# Recognizing a CopG ribbon-helix-helix protein with a helical minibinder

The site considered here, on a ribbon-helix-helix CopG domain-containing protein from Enterobacterales, posed a problem of mixed chemistry. Its strands displayed aromatic rings beside long, positively charged side chains, while nearby helices and loops offered further charges and hydrogen-bonding groups. A binder had to cover the nonpolar surfaces and still compensate the polar groups for any water it displaced.

The target had this sequence: MGTSNDHLKFFRLRIDEDIIEKINREAQIKDGMKQDLISDVADWFATQRSKGEIPPRYFASRTCAEYEGIWVRKETAKRIEELAKTDGTNASRVLYTALARYVEKK

The starting minibinder had 87 residues: MSEREVMVEAVRRAAADILRLRENGELNLETKSRAYSRGFDYIEEQLGPDDEELLNHQEVADTAIDLVVEDGMDPEEALERAVRYFQ

The predicted pose of the binder on its target:
């Protein structure tokens, strides 16, 4: 089915509670899947990076934040991983920055 | 225990858990995420609390776990492949 776990990749990273709460709330309002929203945010960020609209500057998550488990589409994860390699960071840092910038624009 | 040995063991444990869950009809996003997290916890326990290094190890290990579970690759070979993917 289209909800198969085979199309998702797992990430575990420290994310500020307020960022996660905003993502959860938006997914609920849209009556959509959290992983789809997160994947769309990551895709948006990767696209903005490829256009040069956002600089290759990545945020460090707060060390006091809890680790959160999140799922993203494998296709999106590959984009994030390739971007991380190009920009000299790791995929979790890219994903965190994408989420932080997304909620910052709201 | 060496860094490589820790990583291979984490991959082996998590992949075995996922395969067992799948065989028993118990695999879903929640139980799968717990299996990955147990692998992460093992790495953290054995290698220490450096968050940046843990994130790098997790990315390699999780990719290797997927290679074992989805492609039937041996854990050591899966780890080597995952290491090269992230270079």
């Amino acid at each position: 089915m289209g909800t198969s776990n085979d199309h998702l990749k797992f990430f575990r990273l420290r994310i500020d509670e307020d960022i996660i709460e905003k993502i959860n709330r938006e997914a609920q309002i849209k009556d959509g899947m959290k992983q789809d929203l997160i994947s769309d945010v990551a895709d948006w960020f990767a696209t903005q990076r490829s256009k040069g609209e956002i600089p290759p500057r990545y945020f460090a998550s707060r060390t006091c934040a809890e680790y959160e488990g999140i799922w993203v589409r494998k296709e999106t994860a590959k984009r994030i991983e390739e971007l991380a390699k190009t920009d000299g960071t790791n995929a979790s840092r890219v994903l965190y920055t994408a989420l932080a910038r997304y909620v910052e624009k709201k | 225990m060496s860094e490589r040995e820790v990583m291979v063991e984490a991959v082996r444990r998590a992949a075995a858990d996922i395969l067992r869950l799948r065989e028993n009809g118990e695999l879903n996003l929640e139980t799968k995420s717990r299996a990955y997290s147990r692998g992460f916890d093992y790495i953290e326990e054995q290698l220490g609390p450096d968050d940046e290094e843990l994130l790098n190890h997790q990315e390699v290990a999780d990719t290797a776990i997927d290679l074992v579970v989805e492609d039937g690759m041996d854990p050591e070979e899966a780890l080597e492949r995952a290491v090269r993917y992230f270079q």

All structures and outcomes described here were predicted by computation, and none was measured experimentally. Each step made one or more substitutions in the binder and compared the variant with the reference, meaning the best design up to that point.

## 1. Leu55Val, Asp66Tyr and Phe86Glu

Swapped into the starting design, Leu55Val, Asp66Tyr and Phe86Glu were predicted to impair binding severely. In the reference, binder Leu55 lay against target Ser92, binder Asp66 formed a salt bridge with target Lys9, and binder Phe86 rested on target Glu81. The variant could not be placed reliably, so its contacts were unknown. A shorter aliphatic group, a lost ion pair and a new carboxylate near target Glu81 were all plausible causes. The starting design remained the reference.

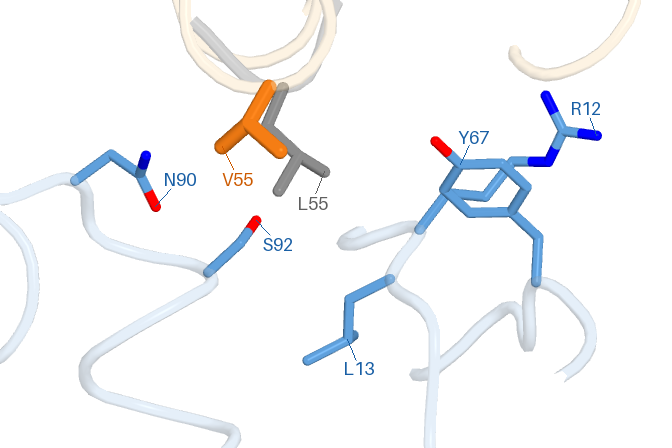
Leu55Val, overlaid on the reference pose, with the old side chain in gray, the new one in orange, and target residues including Asn90 and Ser92 in blue. Here and below, any dashes link polar atoms that lie close in one sampled model; a bond that most other predictions lack is treated as absent in the text.

## 2. Gly39Ala, Glu52Asp, Glu59Ser and Tyr85Glu

It seemed that Gly39Ala, Glu52Asp, Glu59Ser and Tyr85Glu together left predicted affinity lower, and they were set aside. Binder Glu59 had hydrogen-bonded to the backbone of target Ala91 and Ser92, whereas the shorter serine made only glancing contacts. Aspartate at binder position 52 kept the salt bridge to target Arg93 but lost the hydrogen bond to target Asn90. Binder residue 85 gave up its hydrogen bonds to target Glu81 and Lys85, and position 39 had no stable contact in either form. The loss of polar anchors probably mattered, although their shares could not be separated.

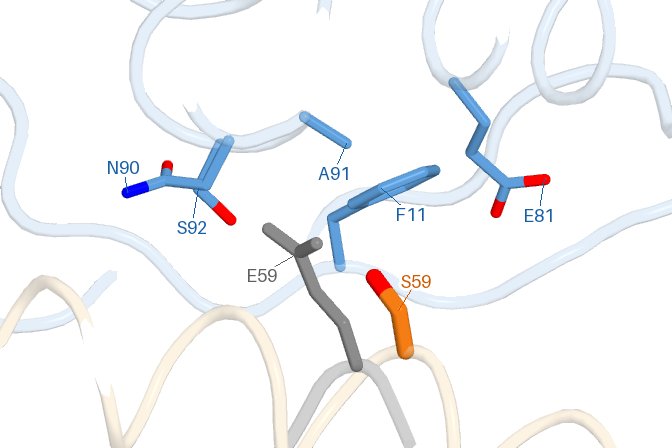
Glu59Ser, shown with target Asn90, Ala91 and Ser92.

## 3. Glu52Ile

For Glu52Ile, computed binding was lower. The binder's glutamate had served two partners, hydrogen-bonding to target Asn90 and pairing with target Arg93. Isoleucine could do neither and merely grazed the arginine. New packing between binder Leu55 and target Asn90 apparently failed to replace those polar interactions, and the glutamate stayed.

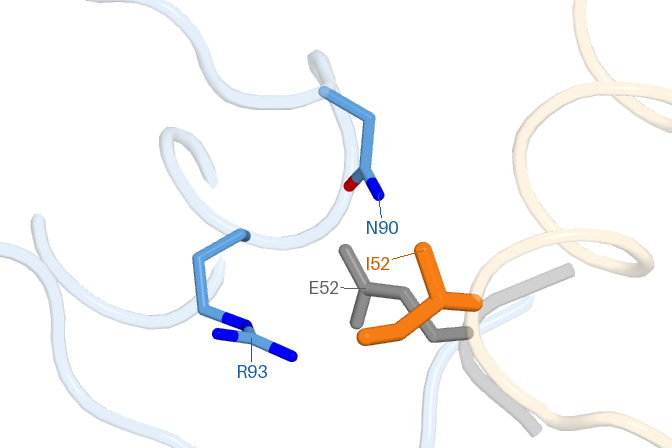
Glu52Ile beside target Asn90 and Arg93.

## 4. Ser33Arg, Ser37Ala, Asp51Met and Leu55Tyr

Introduced together, Ser33Arg, Ser37Ala, Asp51Met and Leu55Tyr sharply weakened modelled binding and were dropped. No dependable complex emerged. In the reference, binder Ser33 sat against target Phe10 and Trp71, and binder Ser37 brushed target Phe10 and Arg12. On helix 3, binder Asp51 engaged target Arg14 and Tyr67, while binder Leu55 met target Ser92. Three of the replacements added bulk, so crowding was a reasonable suspicion, as was the removal of the aspartate's charge.

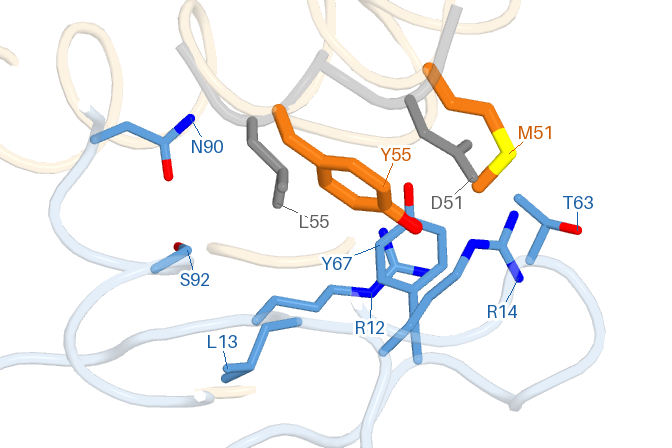
Leu55Tyr and Asp51Met, overlaid on the reference pose near target Arg14, Tyr67 and Ser92.

## 5. Ser33Met

Ser33Met alone appeared to leave predicted affinity far lower, and serine was retained. Methionine often packs well on aromatic rings, yet placing it where the binder's serine met target Phe10 and Trp71 left no trustworthy binding geometry. The likely explanation was steric: helix 2 of the binder approached these rings too closely to admit a long side chain.

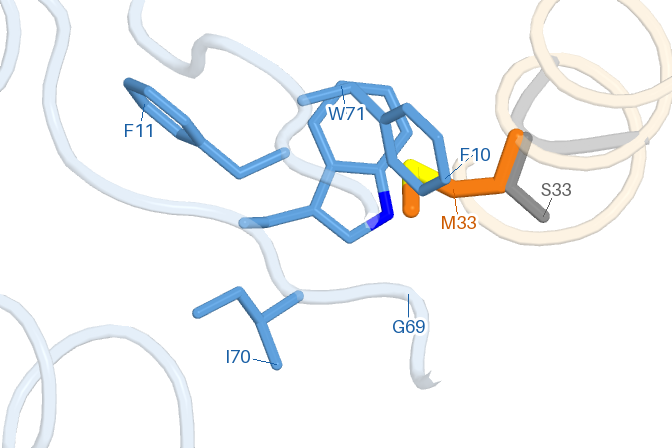
Ser33Met, superimposed on the reference pose beside target Phe10 and Trp71.

## 6. Leu54Phe, Thr63Ala and Tyr85Glu

For Leu54Phe, Thr63Ala and Tyr85Glu, predicted binding was higher, and this variant became the reference. Locally, each substitution lost something. Binder residue 54 gave up a light contact with target Tyr67, residue 63 its hydrogen bond to target Lys9, and residue 85 its hydrogen bonds to target Glu81 and Lys85.

Elsewhere, binder Ser33 exchanged packing on target Trp71 for a hydrogen bond, binder Phe40 shifted from target Tyr67 to Phe10, and binder Glu44 replaced Asp51 as the partner of target Arg14. Helix 2 may have been better seated, but the same shifts had accompanied the decline in step 2, so the contacts did not readily explain the gain.

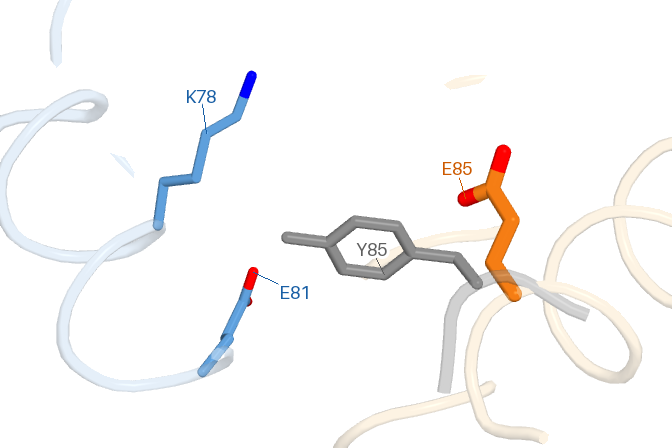
Tyr85Glu, shown with target Lys78 and Glu81.

## 7. Tyr36Leu, Gln58Asp and Asp62Met

Placed in the new reference, Tyr36Leu, Gln58Asp and Asp62Met were computed to impair binding and were not kept. Binder Tyr36 had spanned target Phe10 and Trp71, but leucine reached only the former. At binder position 58, a salt bridge to target Arg12 replaced hydrogen bonds to that residue's backbone and side chain. Target Lys9 also lost its salt bridges to binder Asp62 and Asp66. The new ion pair seemingly did not offset these combined losses.

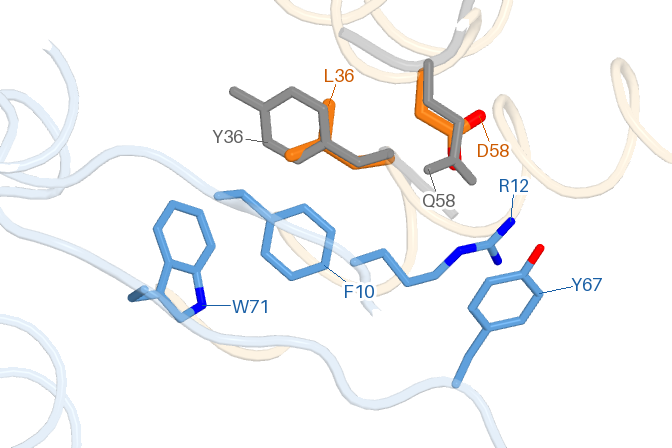
Tyr36Leu and Gln58Asp, with target Phe10, Arg12, Tyr67 and Trp71.

## 8. Phe54Leu

The reversion Phe54Leu seemed to leave modelled affinity higher and was carried forward. Phenylalanine had found no lasting partner, whereas leucine lightly touched target Arg12 and Tyr67. Nearby, binder Leu55 regained its packing on target Ser92 and binder Asn56 its hydrogen bond to target Asn90, although binder Glu44 lost its bridge to target Arg14. The smaller residue probably let helix 3 settle more favorably. By implication, step 6 had succeeded despite its phenylalanine.

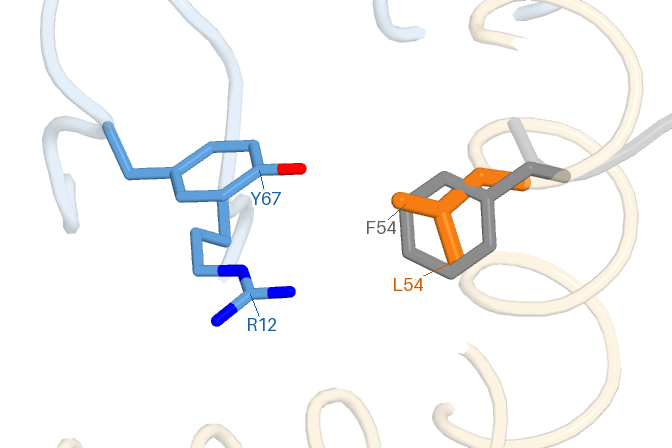
Phe54Leu near target Arg12 and Tyr67.

## 9. Ser33Val, Ala63Trp and Asp66Gln

For Ser33Val, Ala63Trp and Asp66Gln, expected binding was much lower, and the reference stood. The variant's position on the target was uncertain. Valine replaced the binder hydroxyl beside target Trp71 with a branched nonpolar group, tryptophan added bulk where alanine had skimmed target Lys9, and glutamine removed a charge paired with that lysine. Crowding at binder position 33 would have agreed with step 5, but it was not isolated here.

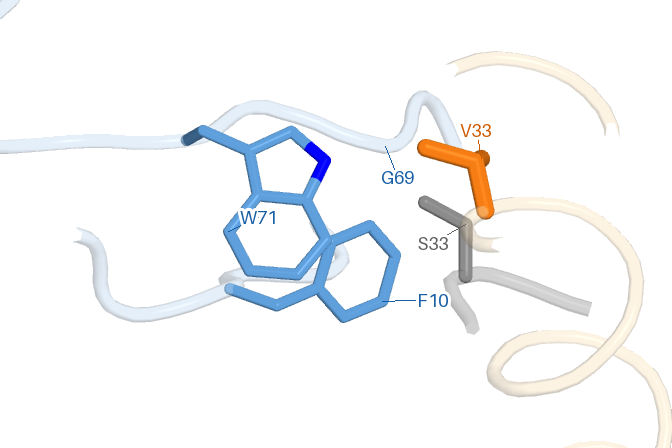
Ser33Val, laid over the reference pose with target Phe10, Gly69 and Trp71.

## 10. Ser33Gly, Asp62Ala, Ala63His and Glu85Tyr

Swapped into the reference, Ser33Gly, Asp62Ala, Ala63His and Glu85Tyr boosted predicted binding, and all four were adopted. Binder His63 hydrogen-bonded to target Lys9, which lost its salt bridges to binder residues 62 and 66. The restored binder Tyr85 packed against and hydrogen-bonded to target Glu81, and it recovered a backbone hydrogen bond with target Lys85.

Glycine at binder position 33 made only faint contact with target Phe10 and Trp71, perhaps easing a tight fit. Binder Leu55 gained packing on target Arg93, and binder Lys32 paired with target Asp6, although binder Glu70 also brought a like charge near that aspartate. No single substitution could be credited.

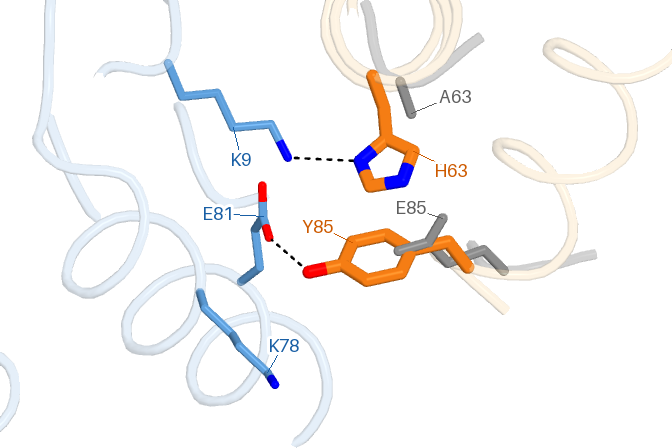
Glu85Tyr and Ala63His, with target Lys9, Lys78 and Glu81.

## 11. Tyr36Met

Tyr36Met appeared to leave computed affinity about where it was, so tyrosine stayed. Methionine still lay against target Phe10 but no longer against Trp71, and the salt bridge from binder Lys32 to target Asp6 disappeared. These losses carried little apparent cost, suggesting that an aromatic ring was not essential at this position.

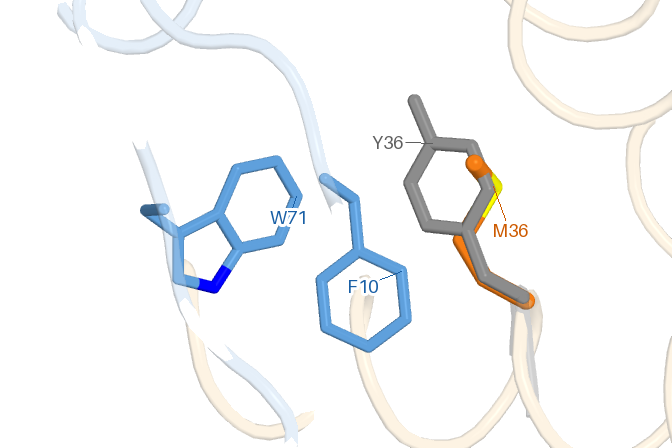
Tyr36Met beside target Phe10 and Trp71.

## 12. Phe40Tyr, Glu59Asp and Tyr85Glu

For Phe40Tyr, Glu59Asp and Tyr85Glu, modelled binding was lower, and the reference was unchanged. Tyrosine at binder position 40 preserved packing on target Phe10 and Arg12. Aspartate at position 59, one methylene shorter than glutamate, still reached the backbone of target Ala91 but lost target Ser92. Binder residue 85 again released target Glu81, and binder Asp66 replaced His63 as the partner of target Lys9.

Together with step 2, this pointed toward a need for reach at binder position 59. Both variants also carried Tyr85Glu, however, and although that substitution had been tolerated in step 6, its effect was never isolated.

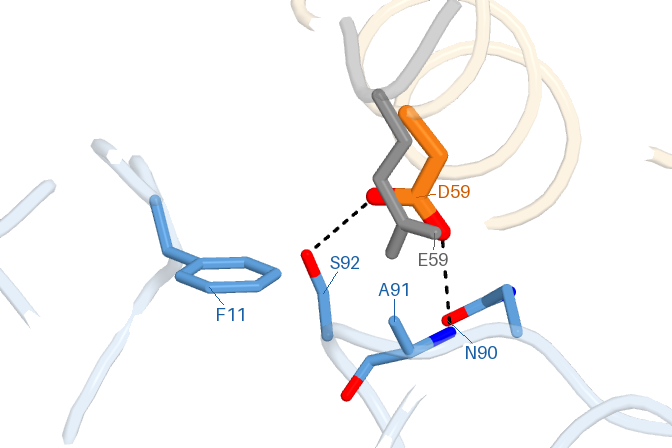
Glu59Asp, shown with target Asn90, Ala91 and Ser92.

## 13. Lys32Arg

Introduced alone, Lys32Arg was not predicted to alter binding appreciably, and lysine was kept. Both binder residues formed a salt bridge with target Asp6 and leaned on target Trp71. A positive charge on a long, flexible stem seemed to serve equally well in either form.

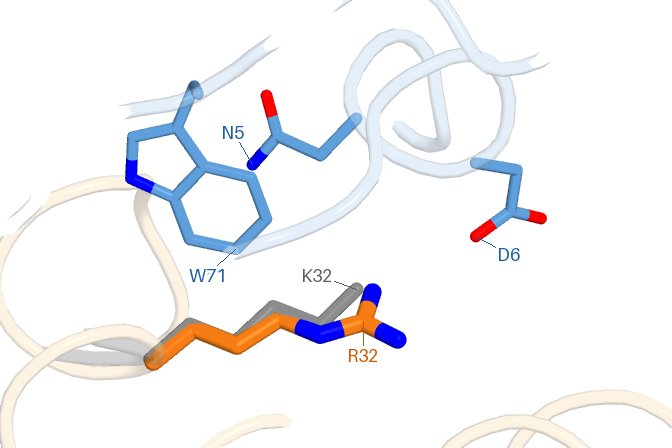
Lys32Arg near target Asn5, Asp6 and Trp71.

## 14. Gln58Met

It seemed that Gln58Met left predicted affinity roughly unchanged, and it was not carried forward. The binder's glutamine had hydrogen-bonded to the backbone and side chain of target Arg12, whereas methionine simply packed against that residue. Binder Leu55 also traded target Arg93 for Leu13. Nonpolar contact, with its smaller desolvation cost, may have balanced the missing hydrogen bonds.

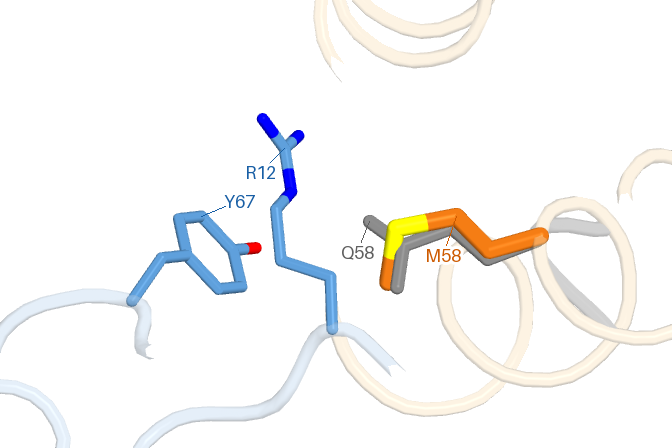
Gln58Met beside target Arg12 and Tyr67.

## 15. Asn28Phe, Ser37Gln, Phe40Glu and Glu52Met

For Asn28Phe, Ser37Gln, Phe40Glu and Glu52Met, computed binding was far lower, and the set was discarded. No well-defined complex was obtained. Binder Asn28 and Ser37 had been marginal contacts, but binder Phe40 had covered target Phe10 and Arg12, and binder Glu52 had held target Asn90 and Arg93. Putting a charge into an aromatic contact while removing one from a polar contact plausibly mismatched both regions.

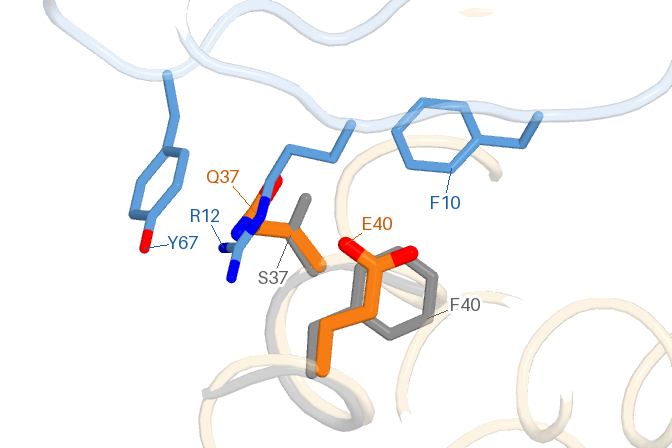
Phe40Glu and Ser37Gln, overlaid on the reference pose with target Phe10, Arg12 and Tyr67.

## 16. Asn28Arg, Asp41Glu, Ala62Leu and Gln87Phe

Built into the reference, Asn28Arg, Asp41Glu, Ala62Leu and Gln87Phe greatly impaired predicted binding, and none was retained. The variant had no reliable placement. Binder Asp41 had paired with target Arg12, while binder residues 28, 62 and 87 had only grazed target Asn5, Phe10 and Lys85, respectively. Every replacement was larger, so lack of room was possible, but the earlier contacts identified no specific cause.

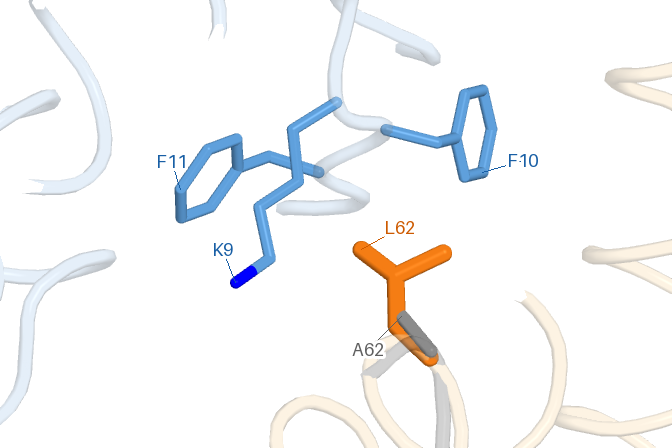
Ala62Leu, superimposed on the reference pose near target Lys9, Phe10 and Phe11.

## 17. Phe40Leu, Asp51Ala, Asn56Leu and Glu70Asp

Phe40Leu, Asp51Ala, Asn56Leu and Glu70Asp appeared to leave modelled affinity lower and were set aside. Leucine at binder position 40 kept target Arg12 but lost Phe10. Binder residues 56 and 52 both lost hydrogen bonds to target Asn90, and the latter also released target Arg93. Binder Asp51 had made little contact to begin with. Aspartate at position 70 kept the bridge to target Lys74 and avoided the like charge of target Asp6, but any benefit was presumably outweighed.

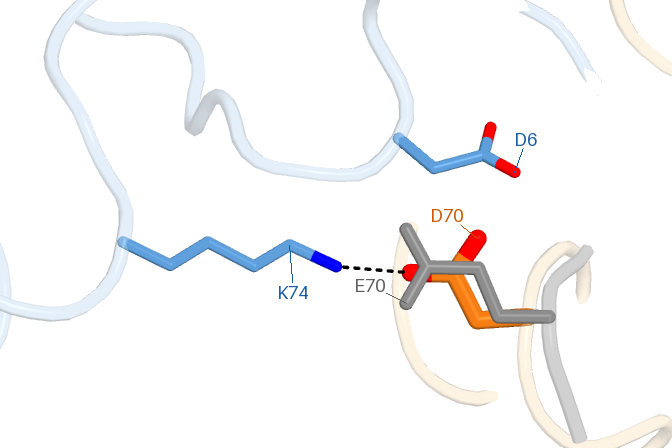
Glu70Asp, shown with target Asp6 and Lys74.

## The resulting design and the preferences of the site

The best design was the variant from step 10: MSEREVMVEAVRRAAADILRLRENGELNLETKGRAYSRGFDYIEEQLGPDDEELLNHQEVAAHAIDLVVEDGMDPEEALERAVRYFQ

It differed from the start by Ser33Gly, Asp62Ala and Thr63His. Its predicted binding was far better than that of the start, and its interface was modelled with confidence.

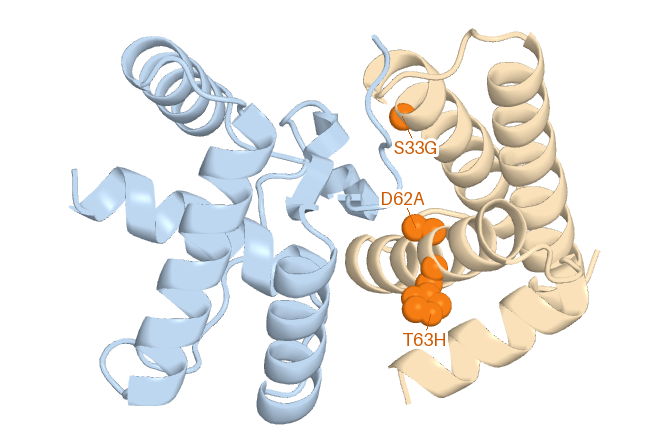
The final complex, with the target in pale blue, the binder in pale orange, and side chains that differ from the start as orange spheres.

On binder helix 2, the predictions favored close nonpolar coverage of target Phe10 and Trp71 by Leu29, Tyr36 and Phe40, with a very small residue at position 33. Methionine was tolerated at position 36. Complementary charges flanked this patch, with lysine or arginine at binder position 32 facing target Asp6, and binder Asp41 facing target Arg12.

On helix 3, they favored polar groups of suitable reach: binder Glu52 and Asn56 around target Asn90 and Arg93, binder Glu59 at the backbone of target Ala91 and Ser92, and binder His63 at target Lys9. Leucine supplied packing at binder position 55, and position 58 accepted glutamine or methionine. On helix 4, binder Tyr85 and Phe86 covered target Glu81, although neither was varied alone.

The clearest things to avoid in the binder were methionine at position 33, isoleucine in place of Glu52, and phenylalanine at position 54. Less directly, the predictions also disfavored other side chains larger than serine at position 33, a shortened residue 59, and loss of the aromatic ring at position 40.